# Editing a nanobody against a Piroplasmida cold shock protein

The target is a putative cold shock protein from Piroplasmida, or possibly one domain of it: MTRLNGVCKWFNNKKGYGFITLENGEDVFVHQSEIYADGFRSLHENEKVELEVIMDNNRKKAIHVTGPNGTHVTGTNSHYGRNDNDKFNDGYNRY

The starting nanobody, numbered sequentially along the chain: QVQLVESGGGLVQAGGSLRLSCAASGFNESERFMWWYRQAPGKEREWVAAILAQVNVIWYADSVKGRFTISRDNAKNTVYLQMNSLKPEDTAVYYCNVRPLISRGVDYQYWGQGTQVTVSA

Structure prediction before any mutation:
């Protein structure tokens, strides 16, 4: 398994998943169950991580997600997210 | 409106050097994530280098590590790729890709049209 570098793009504490931008510019799905944390499994926006990628149901997904050099991730202090209002809805309304 | 212009490509002999530029206009953000990619004829596009200024990260693909250097000039809103010790296998069209800082929301990215680099044996 090839270890890759990445940064957390976003992570939703309430839903327990997010996305990581890899060194090659691809975004990959991450579920909290794959996060190596001391305590609450989460990622902080722009946090540096190391990971491996597998295919799961024709989708790439991150596994064995750690901080640099195999350390625990930093993550957030929230146990579960304030569900930030998911208001991508703006004047455009076209997604 | 956002525009990206790559420049600095050309024909060079193996062992030579070139400096590519990616000039960005129309961005209001001072921080952004930038990648250089390249694509040779008949091959898949591959990443070359990245500069993620907000997290103080610079990444290089293994094939260019130690030969290429990515840098940024904030005053000119320009990212450079200094390519030294060029090899024929570096021959490709080089593309700049820019992503503004992404919060939750609309995900977008911009591409330039590319600049040709040709390295003769």
């Amino acid at each position: 398994m090839t270890r890759l570098n990445g940064v957390c793009k976003w992570f939703n504490n309430k839903k327990g998943y997010g996305f990581i931008t890899l060194e090659n510019g691809e975004d990959v799905f991450v579920h909290q169950s794959e996060i190596y944390a001391d305590g609450f499994r989460s990622l902080h926006e722009n946090e540096k991580v190391e990971l491996e990628v597998i295919m799961d149901n024709n989708r790439k997904k991150a596994i064995h997600v750690t901080g640099p050099n195999g350390t625990h991730v930093t993550g957030t202090n929230s146990h579960y997210g304030r569900n930030d209002n998911d208001k991508f809805n703006d004047g455009y309304n076209r997604y | 409106q956002v525009q990206l212009v790559e420049s600095g490509g050309g024909l060079v002999q193996a062992g030579g050097s070139l400096r590519l530029s990616c000039a960005a206009s129309g961005f209001n953000e001072s921080e952004r994530f930038m990648w250089w990619y390249r694509q040779a004829p008949g091959k898949e596009r591959e990443w070359v280098a990245a500069i993620l200024a907000q997290v103080n990260v610079i990444w290089y693909a293994d094939s260019v590590k130690g030969r290429f250097t990515i840098s940024r000039d904030n005053a000119k809103n320009t990212v450079y790729l200094q390519m030294n010790s060029l090899k024929p296998e570096d021959t490709a069209v080089y593309y700049c890709n820019v992503r503004p800082l992404i919060s939750r929301g609309v995900d977008y990215q911009y591409w330039g049209q590319g600049t040709q680099v040709t390295v003769s044996a």

All structures and binding changes here come from computational prediction, not measurement.

## p.Arg32Ala + p.Gly105Glu

Neither Arg32 in the nanobody's CDR1 nor Gly105 in its CDR3 holds a steady contact. Next to the starting design, our first incumbent, this mutant is predicted to bind about equally well. The new residues also stay clear of the target, which may explain the indifference. The incumbent stands.

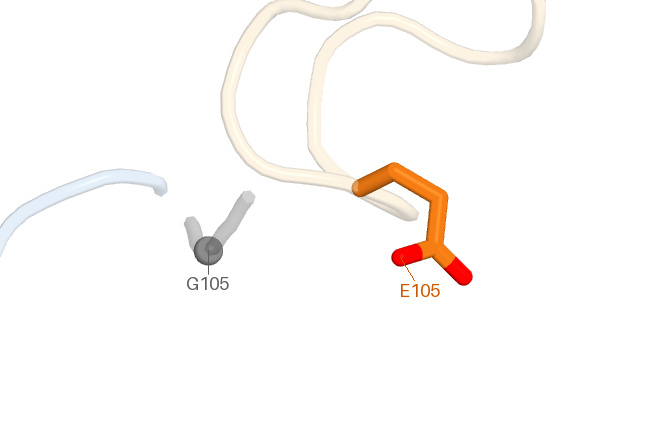
Close-up of p.Gly105Glu, old side chain gray and new orange, with no target residue (blue in these views) near enough to draw. Each close-up shows one of several predicted models, with close polar atoms joined by dashes; the text follows the consensus of the predictions, so the two can differ.

## p.Ala53Met + p.Val55Ile + p.Leu101Lys

In CDR2, Val55 rests against target Asn46, while Ala53 makes no lasting contact; nor does Leu101 in CDR3. Predicted affinity improves, and this mutant becomes the incumbent. Ile55 reaches target Val7 as well as Asn46, whereas Met53 and Lys101 gain no stable partner. Extra hydrophobic contact is a plausible reason, though the edits cannot be separated.

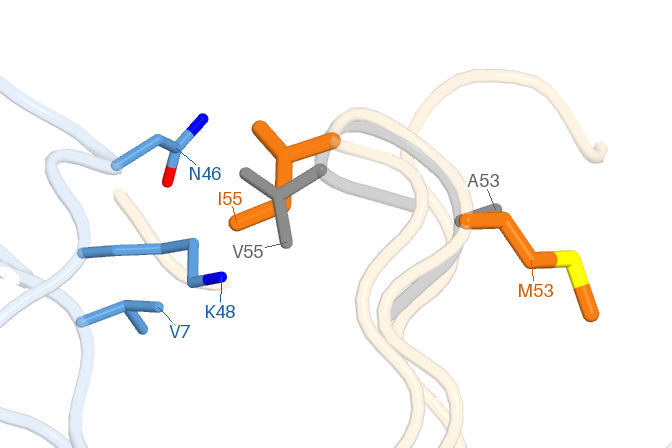
p.Val55Ile and p.Ala53Met, with target Val7, Asn46 and Lys48.

## p.Trp35Tyr + p.Ile102Tyr

Trp35 in CDR1 covers target Thr21, Glu23, Asn24 and Gly25 and hydrogen-bonds to the Glu23 backbone; CDR3's Ile102 also touches Thr21. With these edits, the complex is expected to be far less stable. Tyr35 keeps only Asn24 and Gly25, and Tyr102 lies against target Phe88 instead. Binder Phe33 picks up Thr21 and Trp47 the backbone bond, but these probably cannot replace the indole's broad fit.

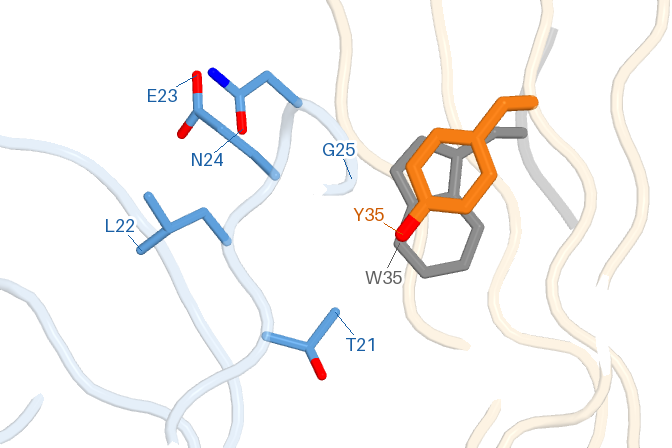
p.Trp35Tyr, with target Thr21 through Gly25.

## p.Val57Gln + p.Ser103His

Val57 in CDR2 leans on target Lys48, and Ser103 in CDR3 hydrogen-bonds to target Glu45. After these edits, the binder likely binds far more loosely. The model cannot place it reliably, so there are no new contacts to read. Both replacements are larger, and either might disturb the fit.

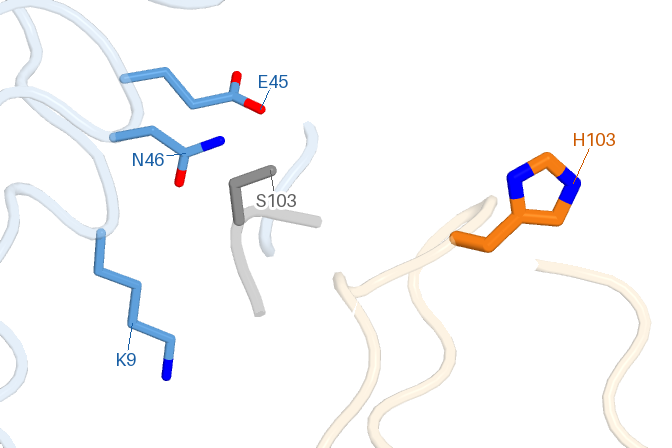
p.Ser103His laid onto the incumbent's pose, with target Lys9, Glu45 and Asn46.

## p.Trp35Gln + p.Val57Tyr

These edits remove Trp35 from the target's Thr21–Gly25 hairpin turn and Val57 from target Lys48. Grafting them onto the incumbent greatly loosens its predicted grip, and no trustworthy pose emerges. Glutamine lacks the indole's flat surface, and tyrosine may be too bulky at 57; either could be responsible.

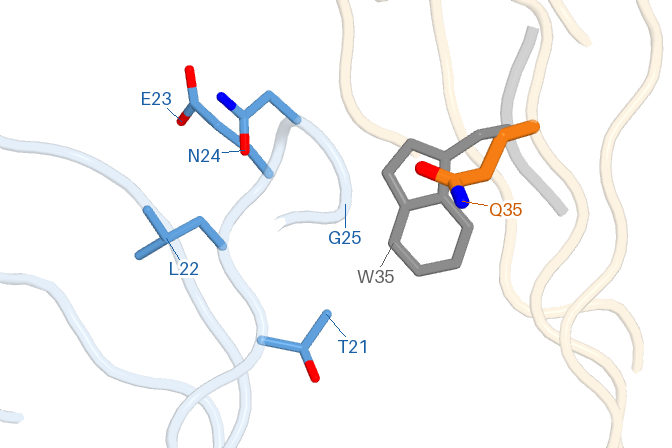
p.Trp35Gln laid onto the incumbent's pose, with target Thr21 through Gly25.

## p.Ser103Tyr + p.Val106Pro + p.Asp107Thr

Within CDR3, Ser103 bonds to target Glu45, Val106 has no partner, and Asp107 forms a salt bridge with target Lys9 while sitting near the like-charged target Asp27. The mutant is predicted to bind about as well as the incumbent, which stays. The pose shifts: Tyr103 grazes target Lys9 and Tyr95, Pro106 remains free, and Thr107 hydrogen-bonds to Lys9. Losing the bridge may be offset by relieving the repulsion.

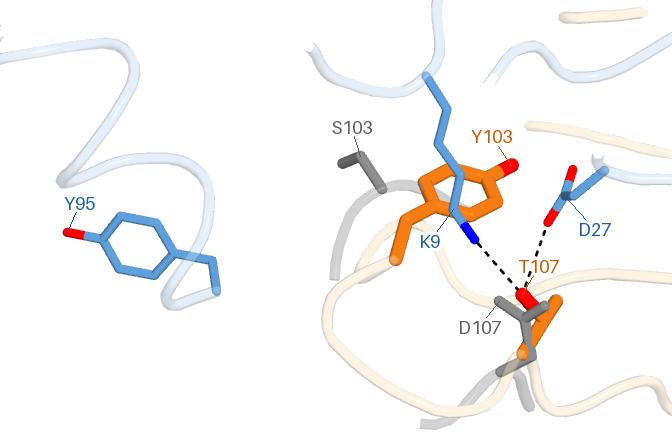
p.Ser103Tyr and p.Asp107Thr, with target Lys9, Asp27 and Tyr95.

## p.Phe33Gln + p.Ile102Asp + p.Gly105Tyr

Phe33 in CDR1 brushes target Asn46, Ile102 touches target Thr21, and Gly105 is unengaged. Computed affinity shows no real departure from the incumbent. Gln33 and Tyr105 make only glancing contacts, Asp102 approaches the like-charged target Glu45, and the Asp107 salt bridge disappears. Binder Arg104 now lies on target Trp10, perhaps compensating.

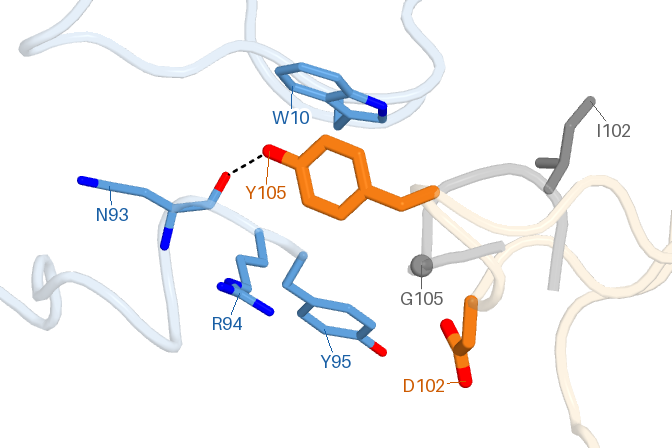
p.Ile102Asp and p.Gly105Tyr, with target Trp10, Asn93, Arg94 and Tyr95.

## p.Gln54Asn + p.Arg99Ser

Gln54 in CDR2 only skims target Asn46. Arg99 in CDR3 lies against target Gly25, hydrogen-bonds to its backbone and pairs with target Asp27. With these edits, the complex should be far less stable, and its pose is unresolved. I suspect position 99, since serine has neither arginine's reach nor its charge.

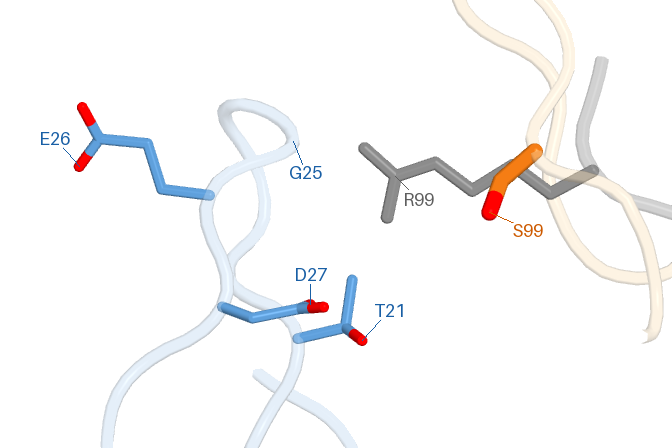
p.Arg99Ser, with target Thr21, Gly25, Glu26 and Asp27.

## p.Gly105Thr + p.Asp107Glu

Gly105 has no partner, and Asp107 bridges to target Lys9 near target Asp27. The edited binder likely binds as before, so the incumbent remains. Glu107 preserves both the attraction and the repulsion, and Thr105 merely grazes target Tyr92, consistent with a conservative exchange.

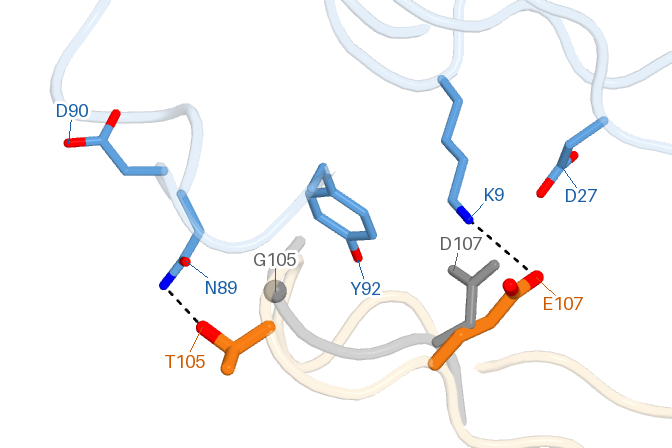
p.Asp107Glu and p.Gly105Thr, with target Lys9, Asp27 and Tyr92.

## p.Trp59Ser + p.Gly105Tyr + p.Val106Asn

Trp59 in CDR2 spreads across target Asn5, Gly6, Val7 and Glu23; Gly105 and Val106 touch nothing consistently. Grafting in these edits leaves the modelled grip about unchanged. The pose shifts, with Ser59 hydrogen-bonding to Glu23, binder Leu52 moving from Val7 to Glu23, and Ile55 moving from target Asn46 to Lys48. Positions 105 and 106 stay free. Repacking apparently makes up for the lost ring, but the incumbent stays.

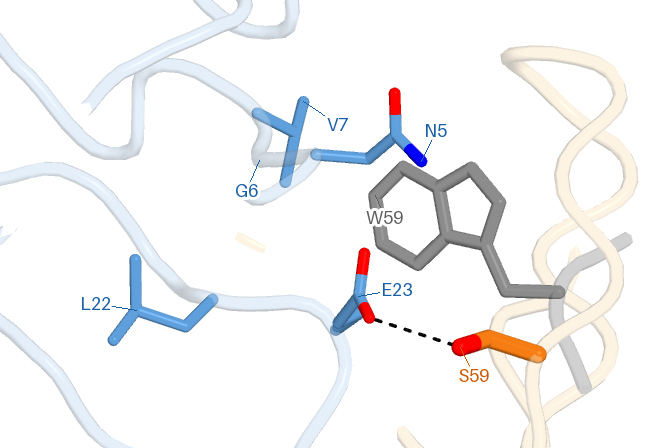
p.Trp59Ser, with target Asn5, Gly6, Val7, Leu22 and Glu23.

## p.Trp35Tyr + p.Val106Arg

Trp35 covers the target's turn and bonds to its Glu23 backbone, while Val106 is free. Next to the incumbent, this mutant is predicted to bind far worse. Tyr35 again keeps only target Asn24 and Gly25, and Arg106 finds no partner. The same decline with a different companion edit strongly implicates the loss of tryptophan.

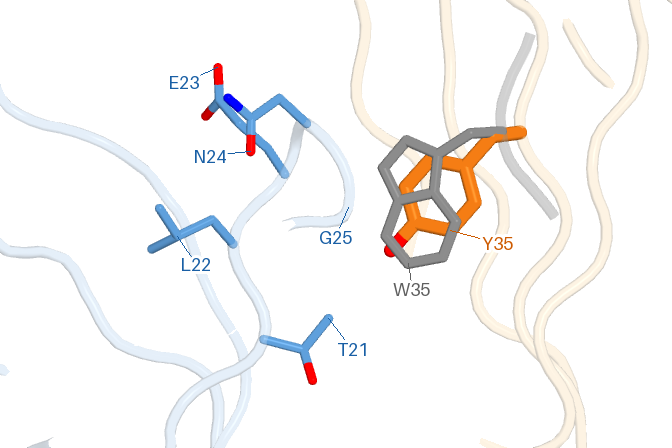
p.Trp35Tyr, with target Thr21 through Gly25.

## p.Gln54Gly + p.Gly105Glu

Gln54 has only its light touch on target Asn46, and Gly105 has no steady contact. Predicted affinity improves, giving a new incumbent. Neither new residue engages the target, although binder Trp59 adds target Leu22. Glycine might let CDR2 settle differently, but the contacts do not really explain the gain.

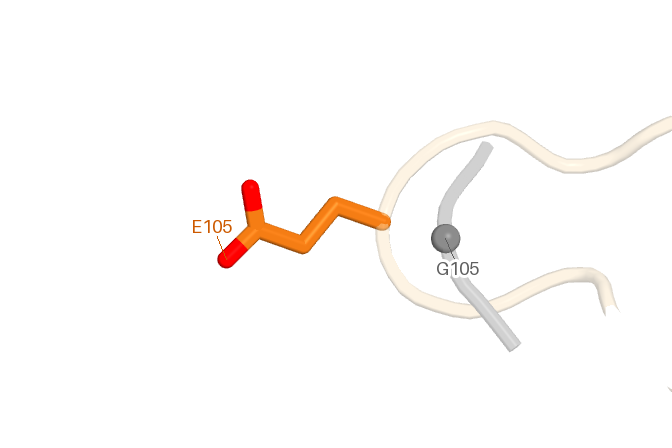
p.Gly105Glu, with no target residue close enough to draw.

## p.Phe33Arg + p.Asp107Trp + p.Gln109Glu

Phe33 brushes target Val7 and Asn46, Asp107 pairs with target Lys9, and Gln109 in CDR3 is unengaged. With these edits, the complex is expected to be about as stable as before, and the incumbent holds. Arg33 hydrogen-bonds to Asn46, Trp107 lies against Lys9, and Glu109 stays free. The new contacts may simply balance the lost salt bridge.

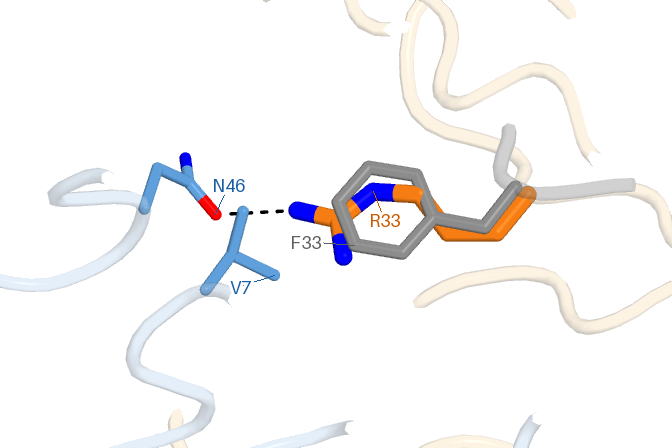
p.Phe33Arg, with target Val7 and Asn46.

## p.Leu52Phe + p.Val57Leu + p.Asp107Tyr

Leu52 in CDR2 sits on target Val7, Val57 on target Lys48, and Asp107 bridges to target Lys9. After these edits, the binder likely binds much more loosely. All three positions keep their partners, Phe52 adds target Asn46, and Tyr107 bonds to the Lys9 backbone. However, binder Trp35, Ile55 and Trp59 lose target Asn24, Asn46 and Gly6 respectively, suggesting that added bulk displaces the neighbors.

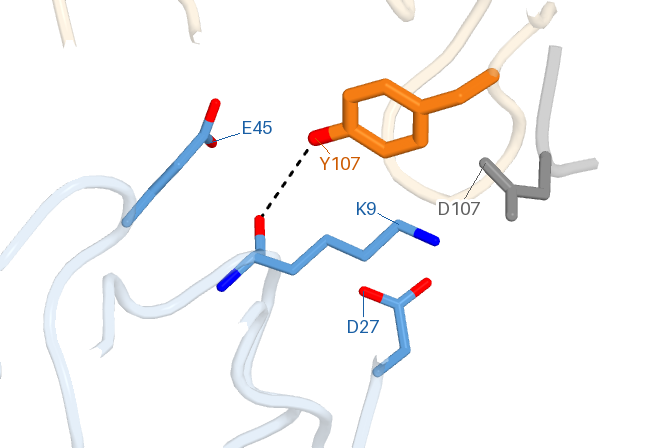
p.Asp107Tyr, with target Lys9, Asp27 and Glu45.

## p.Ile55Pro + p.Arg99Thr + p.Ser103Phe

Ile55 rests on target Asn46, Arg99 holds the target's Gly25 backbone, and Ser103 now just grazes target Lys9. These edits sharply weaken the predicted grip, leaving no dependable pose. Shortening Arg99 is again a suspect, though proline could also distort CDR2.

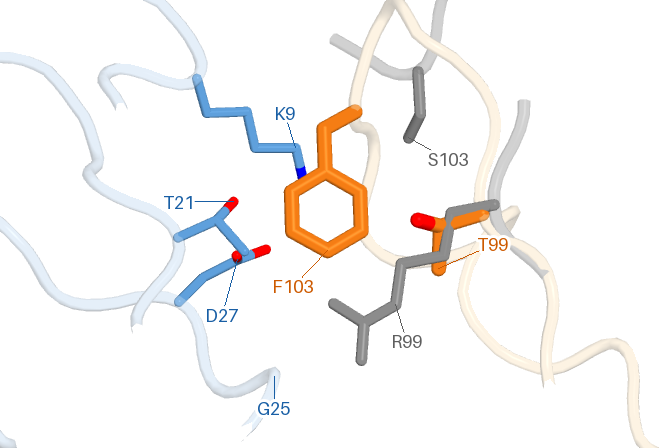
p.Ser103Phe and p.Arg99Thr laid onto the incumbent's pose, with target Lys9, Thr21, Gly25 and Asp27.

## p.Ala50Ile + p.Lys101Thr + p.Arg104Ser

All three old contacts are slight: CDR2's Ala50 with target Glu23, Lys101 with target Glu45 and Asn46, and Arg104 with target Lys9 and Trp10. The mutant is predicted to bind far worse than the incumbent and cannot be placed with confidence. Such light contacts explain little; crowding at 50 or the loss of positive charge from CDR3 could contribute.

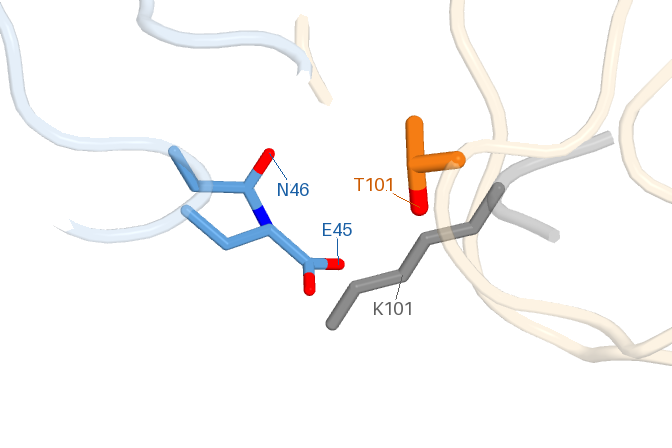
p.Lys101Thr laid onto the incumbent's pose, with target Glu45 and Asn46.

## p.Leu52Ile + p.Asp107Trp

Leu52 contacts target Val7, and Asp107 pairs with target Lys9. Computed affinity declines from the incumbent's. Ile52 retains Val7 and Trp107 lies on Lys9, while binder Glu31 comes near the like-charged target Glu45. Since Trp107 was tolerated earlier, isoleucine's different branching may be at fault, though that earlier mutant also carried Arg33.

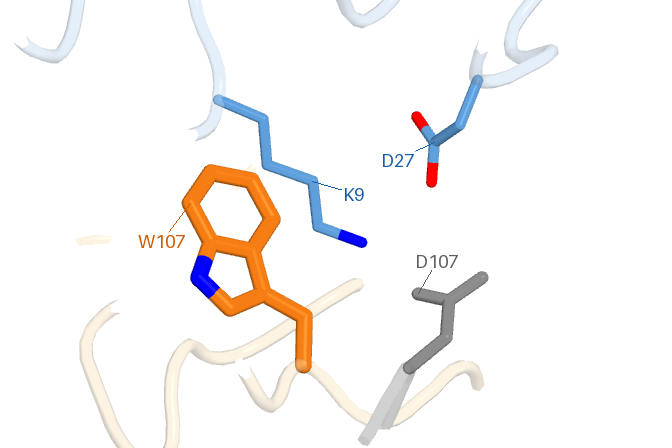
p.Asp107Trp, with target Lys9 and Asp27.

## p.Phe33Arg + p.Met34Val + p.Asp107Trp

Phe33 skims target Val7 and Asn46, its neighbor Met34 makes no steady contact, and Asp107 bridges to target Lys9. With these edits, the complex is expected to be more stable, and the mutant becomes the incumbent. Arg33 bonds to Asn46, Trp107 lies against Lys9, and binder Arg104 gains target Glu45. Arg33 and Trp107 gave no gain alongside Glu109, so either Val34 helps indirectly, without touching the target, or Glu109 masked a benefit.

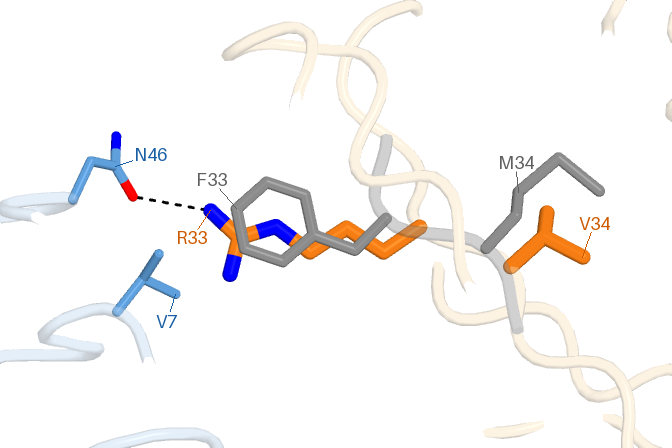
p.Phe33Arg and p.Met34Val, with target Val7 and Asn46.

## The final design and what the target wants

This last mutant is the best overall, predicted to bind far better than the start through a confidently modelled interface. It carries p.Phe33Arg + p.Met34Val + p.Ala53Met + p.Gln54Gly + p.Val55Ile + p.Leu101Lys + p.Gly105Glu + p.Asp107Trp.

Final sequence: QVQLVESGGGLVQAGGSLRLSCAASGFNESERRVWWYRQAPGKEREWVAAILMGINVIWYADSVKGRFTISRDNAKNTVYLQMNSLKPEDTAVYYCNVRPKISREVWYQYWGQGTQVTVSA

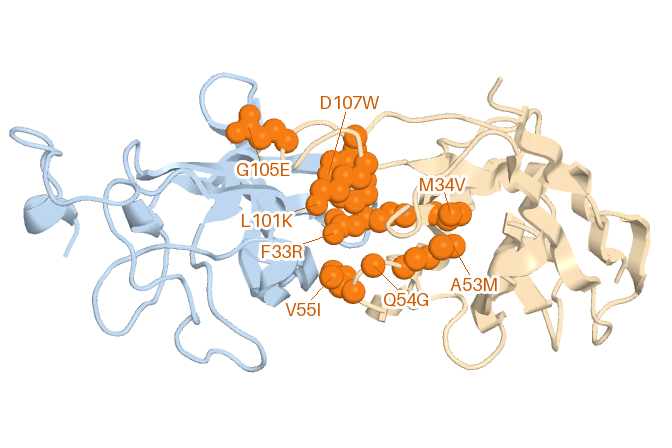
The final complex, target pale blue and binder pale orange, with side chains that differ from the start as orange spheres.

The predictions favor a binder that holds the target's Thr21–Gly25 turn through packing and backbone hydrogen bonds, using Trp35 and Arg99, supported by the untested framework residues Tyr37 and Trp47. Beside these, they favor moderately sized aliphatic side chains: Leu52 on target Val7, Ile55 on target Asn46, and valine at 57. Trp59 covers target Asn5 through Val7, although serine is tolerated in a shifted pose.

At the edges, the favored design offers a hydrogen-bond donor, Arg33, to target Asn46, and the positive charges of Lys101 and Arg104 to target Glu45. Glu105 rests on target Trp10 and Trp107 on target Lys9, though both positions accept varied chemistry.

The predictions argue against replacing Trp35, shortening Arg99, enlarging Val57 or reshaping Leu52, with the caution that each was tried only alongside other edits.